# Substitutions in a nanobody designed against a substrate binding domain

A lone aspartate on a helix was the only charged residue in an otherwise largely nonpolar site on the target, a substrate binding domain-containing protein from Pseudomonadota. The binder was a 122-residue nanobody. All structures and binding outcomes described here were computed, and none came from an experiment.

Target sequence: MTDRYLDLVAEGVTLAIRIGRLDDSSLVARKLMDNRRLLVASPAYLAQHGAPAAVADLAAHVCLNLAVNRDAELWRLTGPDGERSLRPQGRIRADNGDAIRQLAIDGLGIAFLSSATVAAALDSGELVQVLPQWGGRPSGVYGVCPQRPAPPSARAAMDFLASRWA

Starting nanobody: QVQLQESGGGLVQAGGSLRLSCAASGTIFRIYGMGWYRQAPGKERELVAGISSGGRTNYADSVKGRFTISRDNAKNTVYLQMNSLKPEDTAVYYCAVLARNYRNGNYFPFYWGQGTQVTVSS

Modelled complex:
């Protein structure tokens, strides 16, 4: 689960952006968009290396790994046959999802990134899905306010972000 | 590696017919859509017809009623039957593999064949 913070300094309100599931929360939260990790690659990469037809084919591809810690290398995929897990054997690693997205756009390999992270690249065609029946478990992107009840300014900010990000 | 092999192009008189074929290697044929594009001299490449992996078709307005796209999943082959050909149909025709943008449902070509020339004489 990855959090980002948006600080509304002019309003004196703290708003967090959380990617994941809100299983149990005393925080005021608003779902800003649906989210799911997707397998993606650039058209240039696929032209040179072909597209995988099955999860097992990922072993023959360059897979771009998020190297946050040792467990961050495991890709958990949900698809028509249930769940499968793999540790990609790529030599290319980076420490954040934005860097991995740019490496994938540049044609260096297949990435497994949140749909929120790759939405613009999918819309532009810089990236396309591979194995589109497979992906991470469904989740969301949430605006989370630590203040309870949330002030009107925090509610307005969450409404604004939801309207811009949906 | 994705490989697309187009065939069936050539010279034909106006009013005639041609059938283009595009054989795809590998198994990606069943995952993605397929399409035919064409590029006339001095013009940008344009979509002619597309077919989803599930068989749903779409056509450019300029070819509706004259062209038919179809697919044979057992042979990993997509066809373009072109009837009532006009000189304006003269172009290089390209087979393409199409990905669907899940956000808006639009199709985007990400792999191209080498093209086959279709020339329609008056």
């Amino acid at each position: 689960m990855t959090d980002r913070y948006l600080d509304l300094v002019a309003e004196g309100v703290t708003l967090a952006i959380r990617i994941g599931r809100l299983d149990d929360s005393s925080l005021v939260a608003r779902k800003l968009m649906d989210n799911r990790r997707l397998l993606v690659a650039s058209p240039a990469y696929l032209a040179q290396h072909g597209a995988p037809a099955a999860v097992a084919d990922l072993a023959a591809h360059v897979c771009l790994n998020l190297a946050v810690n040792r467990d961050a290398e495991l890709w958990r995929l949900t698809g028509p046959d249930g769940e499968r897990s793999l540790r990609p054997q790529g030599r290319i690693r980076a420490d954040n999802g934005d860097a991995i997205r740019q490496l994938a756009i540049d044609g260096l390999g297949i990435a497994f990134l949140s749909s929120a992270t790759v939405a613009a690249a999918l819309d532009s065609g810089e990236l396309v899905q591979v194995l589109p029946q497979w992906g991470g478990r469904p989740s969301g992107v949430y605006g989370v306010c630590p203040q309870r009840p949330a002030p009107p300014s925090a509610r307005a900010a969450m409404d604004f972000l939801a309207s811009r990000w949906a | 590696q994705v490989q697309l092999q187009e065939s069936g192009g050539g010279l034909v008189q106006a009013g005639g017919s041609l059938r283009l074929s595009c054989a795809a290697s590998g198994t990606i044929f069943r995952i993605y859509g397929m399409g035919w594009y064409r590029q006339a001299p001095g013009k940008e490449r344009e979509l002619v017809a597309g077919i989803s992996s599930g068989g749903r078709t779409n056509y450019a307005d300029s070819v509706k009623g004259r062209f038919t796209i179809s697919r044979d999943n057992a042979k990993n082959t997509v066809y373009l039957q072109m009837n009532s050909l006009k000189p304006e149909d003269t172009a290089v025709y390209y087979c393409a593999v199409l990905a669907r943008n899940y956000r808006n449902g639009n199709y985007f070509p990400f792999y191209w064949g080498q093209g086959t020339q279709v020339t329609v004489s008056s």

Numbering is sequential along each chain and follows no antibody scheme. All substitutions were in the binder, and each variant was made from and compared with the best design so far, the incumbent.

## Y32E, Y102R and F110L

Binder Y32, in CDR1, hydrogen-bonded to the backbone of target Q129. In CDR3, Y102 packed against target L38 and L122, and F110 against P43, L46 and V128. Replacing all three was predicted to be strongly deleterious. No reliable pose emerged, perhaps because three rings were lost and two charges added.

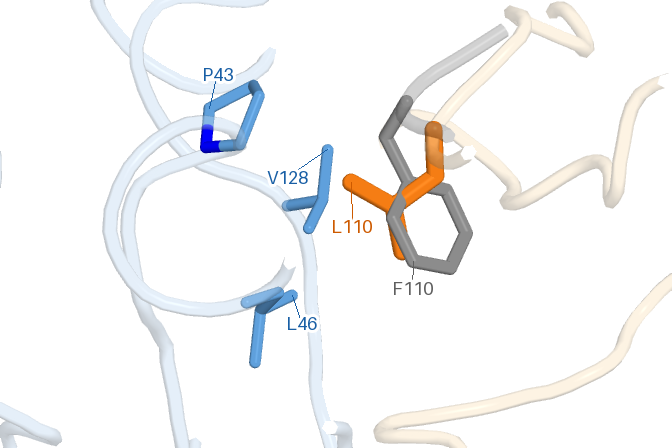
F110L overlaid on the incumbent's pose near P43, L46 and V128, with the old side chain gray, the new one orange and target residues blue. Only one of the repeated predictions is pictured each time, with dashes for its possible hydrogen bonds; some don't hold up in repeat predictions, and the text doesn't count them.

## R103Y, N104D and P109F

In CDR3, R103 lay against target A119 and D123 and formed a salt bridge with the latter; N104 and P109 had no persistent target contact. The variant ranked far worse and could not be placed with confidence. Tyrosine cannot form that salt bridge, although removing the proline may also have reshaped the loop.

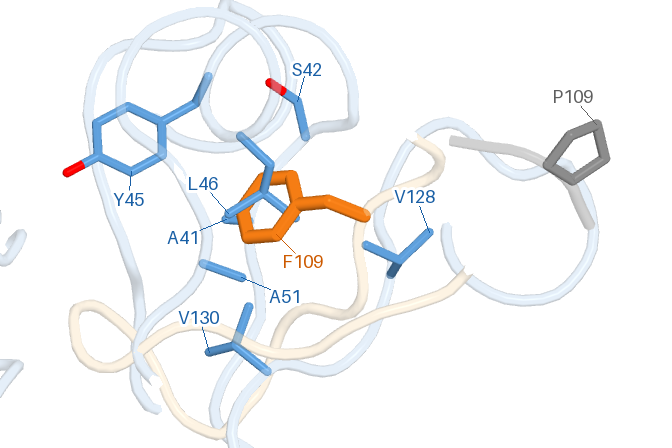
P109F superimposed on the incumbent's pose, near target Y45, L46 and V128.

## Y32F, A99P and Y102H

These substitutions removed the hydroxyl of Y32, the binder's partner for target Q129, and altered CDR3 at A99, which touched target V128, and Y102, which touched L38 and L122. The predicted effect was strongly negative, and the binding mode was uncertain. Proline may have strained the loop, or histidine suited the leucines poorly.

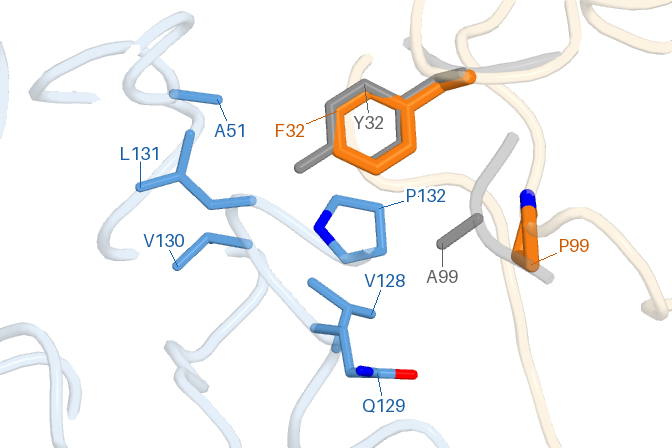
Y32F and A99P overlaid on the incumbent's pose beside target V128 and Q129.

## F110L and Y111W

F110 covered target P43, L46 and V128, while its CDR3 neighbor Y111 rested on A47. This pair ranked far worse, with no dependable pose. Both replacements were hydrophobic, which suggested that shape mattered as well as nonpolar character.

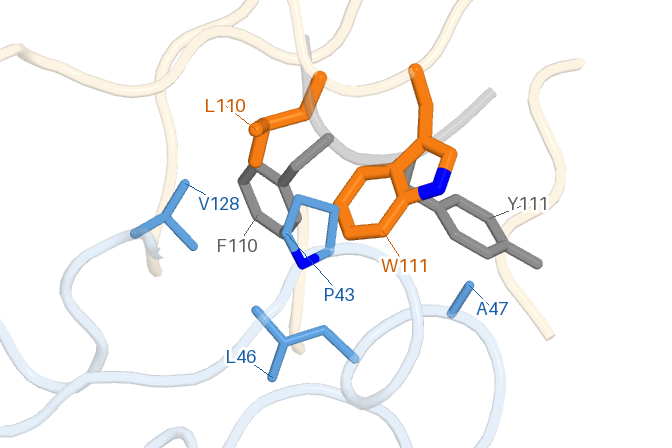
F110L and Y111W with target P43, L46, A47 and V128.

## I31F, Y102F and F110L

I31, in CDR1, packed against target A53 and P132; Y102 and F110 contacted the patches around target L122 and L46, respectively. Although chemically conservative, the set was predicted to be highly deleterious. The model found no convincing pose, and F110L, now present in three such variants, was a plausible but unisolated cause.

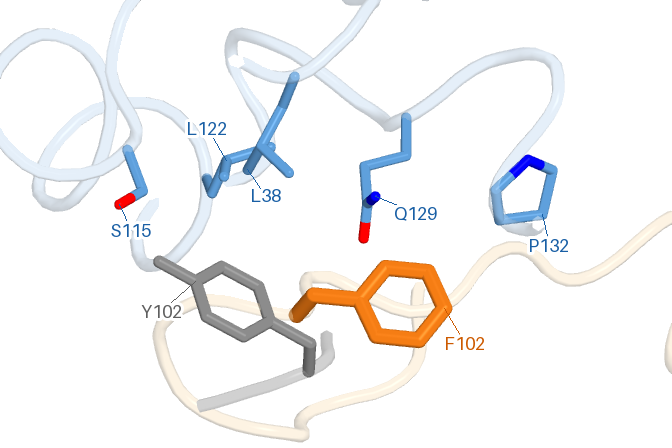
Y102F placed on the incumbent's pose, near target L38, S115 and L122.

## T27Q and I31V

In CDR1, T27 grazed target A53, and I31 lay on A53 and P132. The predicted effect was positive, and this variant became the incumbent.

Binder Q27 lightly touched target A51, P52 and D57, while V31 kept only A53. Framework V2 gained packing and a backbone-to-backbone hydrogen bond with target A47, and binder N101 lost its bond to the L122 backbone. A small shift that seated the N-terminus may explain the gain, which could not be assigned to either substitution.

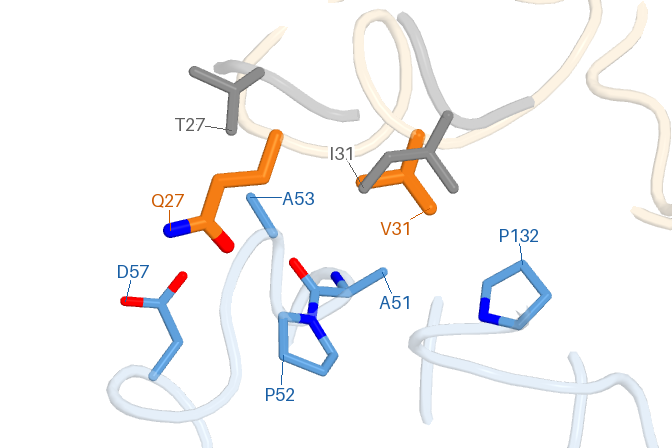
T27Q and I31V beside target A51, P52, A53, D57 and P132.

## V31I and N101L

V31, on target A53, reverted to isoleucine, and CDR3 N101, hydrogen-bonded to target D123, became leucine. The variant ranked far worse and lacked a credible pose. Because the starting design had accommodated I31, the likelier cause was a nonpolar side chain next to the carboxylate.

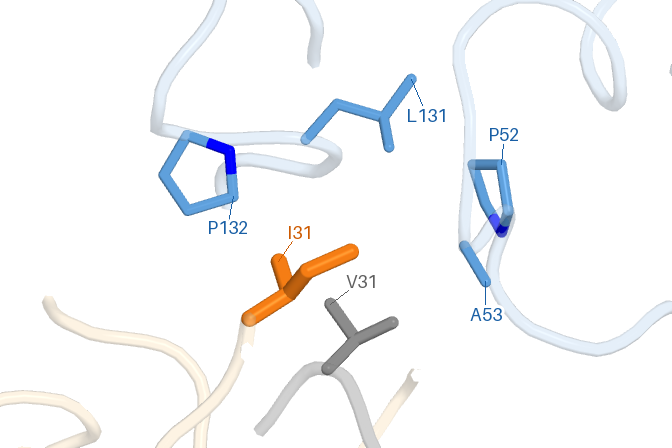
V31I near target P52, A53 and P132.

## F110D and Y111W

Aspartate replaced F110 on target P43, L46 and V128, and tryptophan replaced Y111 on A47. A large negative effect was predicted, with the pose unresolved. Burying a carboxylate on that nonpolar patch would probably be costly, though tryptophan may have contributed.

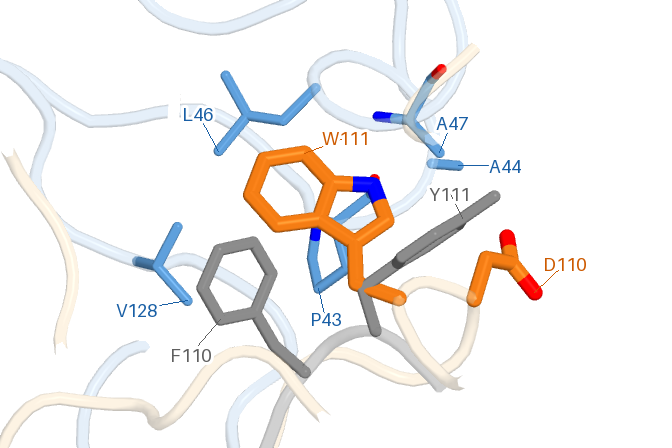
F110D and Y111W overlaid on the incumbent's pose at target P43, L46, A47 and V128.

## F110T and Y111L

The same two rings, covering target P43, L46, A47 and V128, were exchanged for smaller side chains. This variant also ranked far worse and had no trustworthy placement. Threonine was probably too small and polar to stand in for phenylalanine.

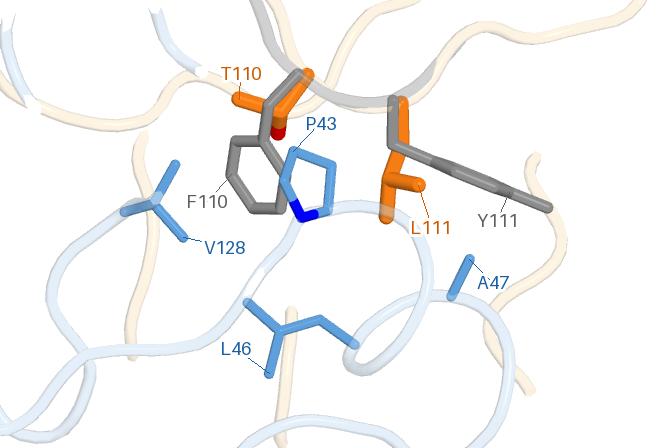
F110T and Y111L superimposed on the incumbent's pose at target P43, L46, A47 and V128.

## V31I, F108K and F110K

V31 touched target A53. In CDR3, F108 packed against target G125 and V128, the latter shared with F110. The combination was predicted to be severely deleterious, and no firm pose was obtained. Two lysines would have brought charge to a surface with no acidic partner.

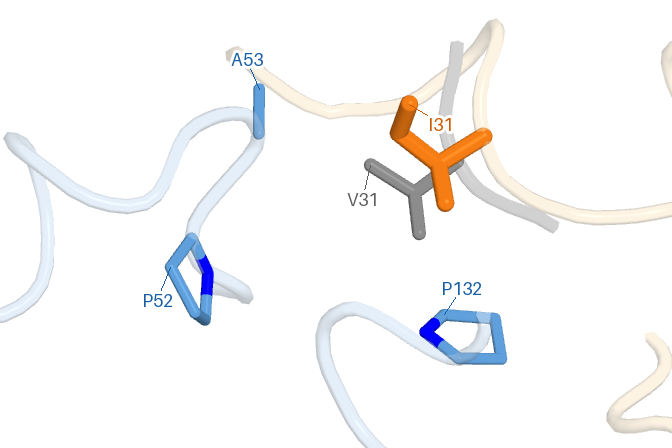
V31I on the incumbent's pose, with target P52, A53 and P132.

## F110W

F110 alone was changed, enlarging the ring on target P43, L46 and V128. The variant ranked far worse, with no well-defined pose. This single substitution suggested that aromaticity was insufficient and that the indole fitted the available space poorly.

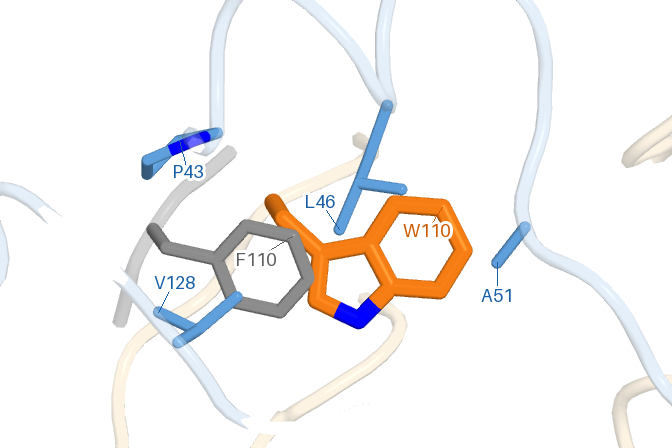
F110W near target P43, L46, A51 and V128.

## N101K

Lysine replaced the asparagine that hydrogen-bonded to target D123. The substitution was predicted to be beneficial and was carried forward.

Binder K101 made only marginal contact with D123, and no salt bridge was seen, so the contacts did not explain the gain. Longer-range attraction to the aspartate was one possibility, consistent with the poor result for the leucine-containing variant.

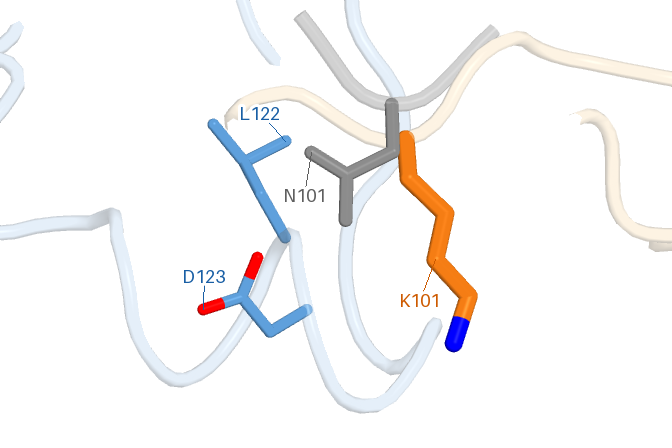
N101K beside target L122 and D123.

## Y32T and S52T

Y32 still bonded to the backbone of target Q129, whereas S52, in CDR2, had no lasting target contact. The predicted effect was strongly negative, and the pose was indeterminate. Either the lost hydrogen bond or an indirect effect of the branched threonine on CDR2 could have been responsible.

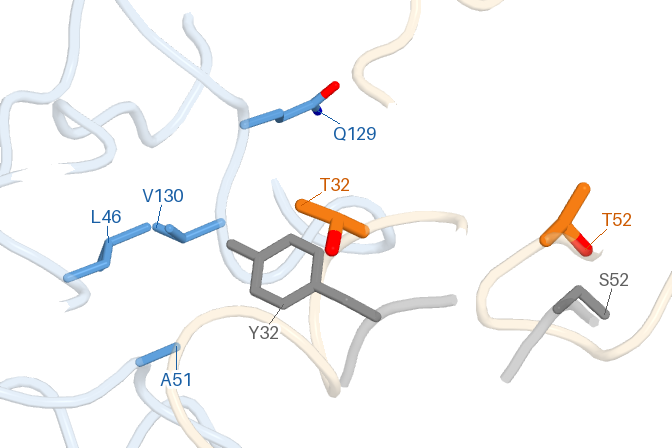
Y32T and S52T, with target L46, A51, Q129 and V130.

## Y32T, N104S and Y111V

Y32, bonded to target Q129, again became threonine, now alongside changes to N104, which had no stable contact, and Y111, which rested on target A47. The variant ranked better and replaced the incumbent.

Neither T32 nor S104 engaged the target steadily, and V111 retained A47. Binder I28 gained packing on target L46, and F108 on P43. F110 exchanged V128 for A47, while Y102 lost a contact with target S115. Removing two bulky tyrosines may have let the binder settle against the helix carrying L46. The Q129 bond was thus dispensable here, suggesting that S52T had harmed the previous variant or that the accompanying substitutions compensated in this one.

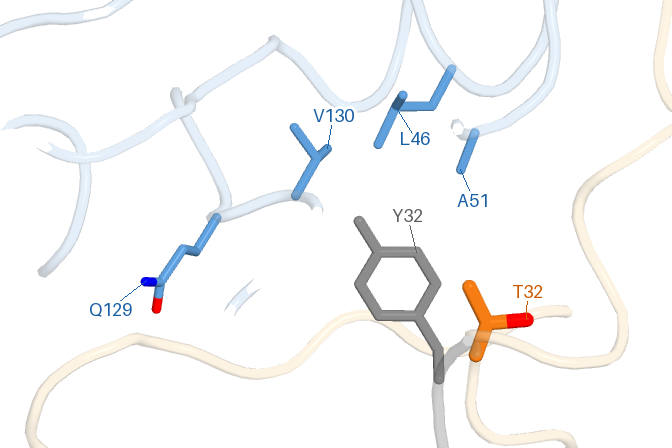
Y32T near target L46, A51, Q129 and V130.

## A99P and Y102E

A99 contacted target V128, and Y102 lay on L38 and L122. This pair was predicted to be strongly deleterious and yielded no reliable pose. A carboxylate against two leucines and a proline constraining CDR3 were both plausible liabilities.

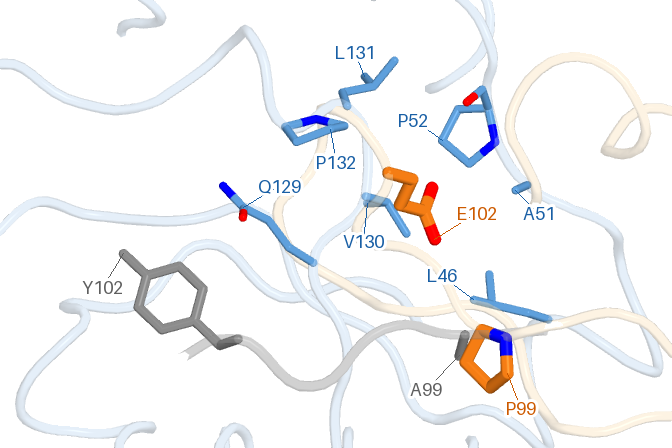
A99P and Y102E overlaid on the incumbent's pose, with target L46, Q129, V130 and P132.

## I28Y, R100K and Y102F

CDR1 I28 packed on target L46, CDR3 R100 brushed V128, and Y102 covered L38 and L122. The variant ranked far worse, its placement uncertain. Tyrosine may have crowded L46, but Y102F, common to two poorly ranked variants, could also have mattered.

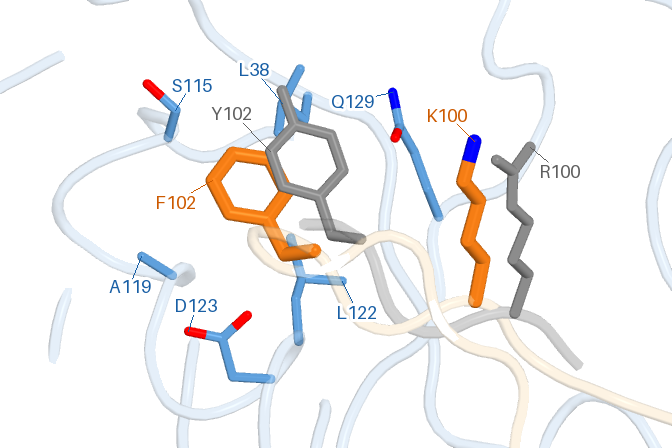
Y102F and R100K among target L38, S115, L122, D123 and Q129.

## F110W in the updated incumbent

Tryptophan was introduced again where F110 now lay on target P43, L46 and A47. The predicted effect was again large and negative, without a dependable pose. The shifted packing had apparently not made the position any more hospitable to the larger ring.

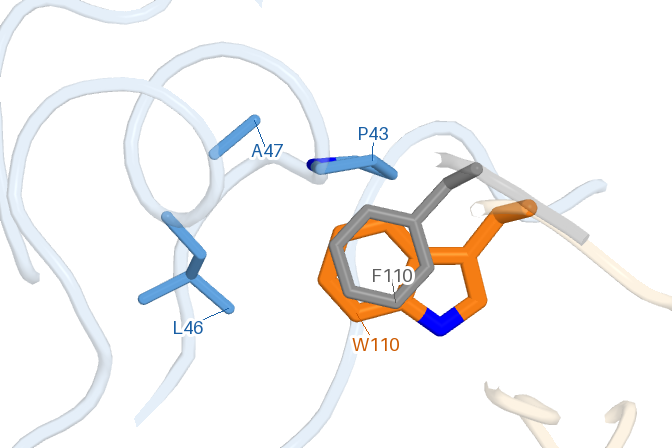
F110W with target P43, L46 and A47.

## The resulting design and the target's preferences

The best design carried T27Q, I31V, Y32T, N101K, N104S and Y111V. It ranked far better than the start, although its predicted interface was only moderately confident.

Final nanobody: QVQLQESGGGLVQAGGSLRLSCAASGQIFRVTGMGWYRQAPGKERELVAGISSGGRTNYADSVKGRFTISRDNAKNTVYLQMNSLKPEDTAVYYCAVLARKYRSGNYFPFVWGQGTQVTVSS

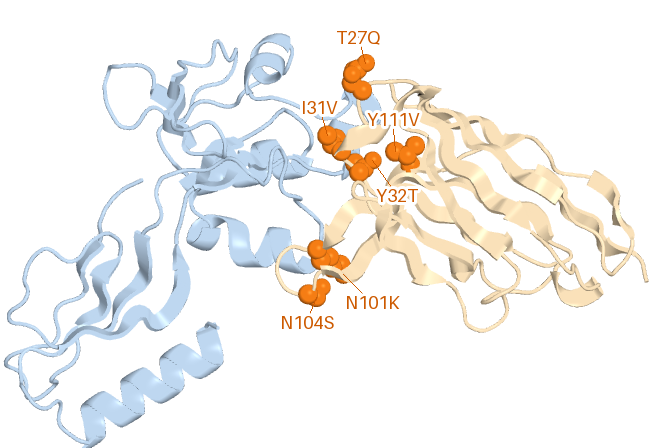
The final complex, with the target pale blue, the binder pale orange and side chains differing from the start as orange spheres.

The predictions favored nonpolar packing centered on binder F110, over target P43, L46 and A47. Every variant that replaced it ranked far worse, although only tryptophan was tested alone. Binder F108 covered target P43, G125 and V128, and Y102 covered L38 and L122. Keeping both rings was the safer choice, on evidence from combined substitutions only.

Near target D123, the predictions favored basic side chains: R103 for the salt bridge, and lysine at 101, which finally packed against target S124. Compact aliphatic residues suited the remaining contacts, with binder I28 on target L46, V31 on A53, A99 on V128 and V111 on A47. Backbone hydrogen bonds joined binder Q1, V2 and Q27 to target Q48, A47 and A51, respectively.

The clearest thing to avoid was tryptophan at binder position 110. Charges on the nonpolar patches, proline at 99, leucine at 101 and larger side chains at 28, 31 or 111 were also disfavored by the predictions, though each was tried only alongside other changes.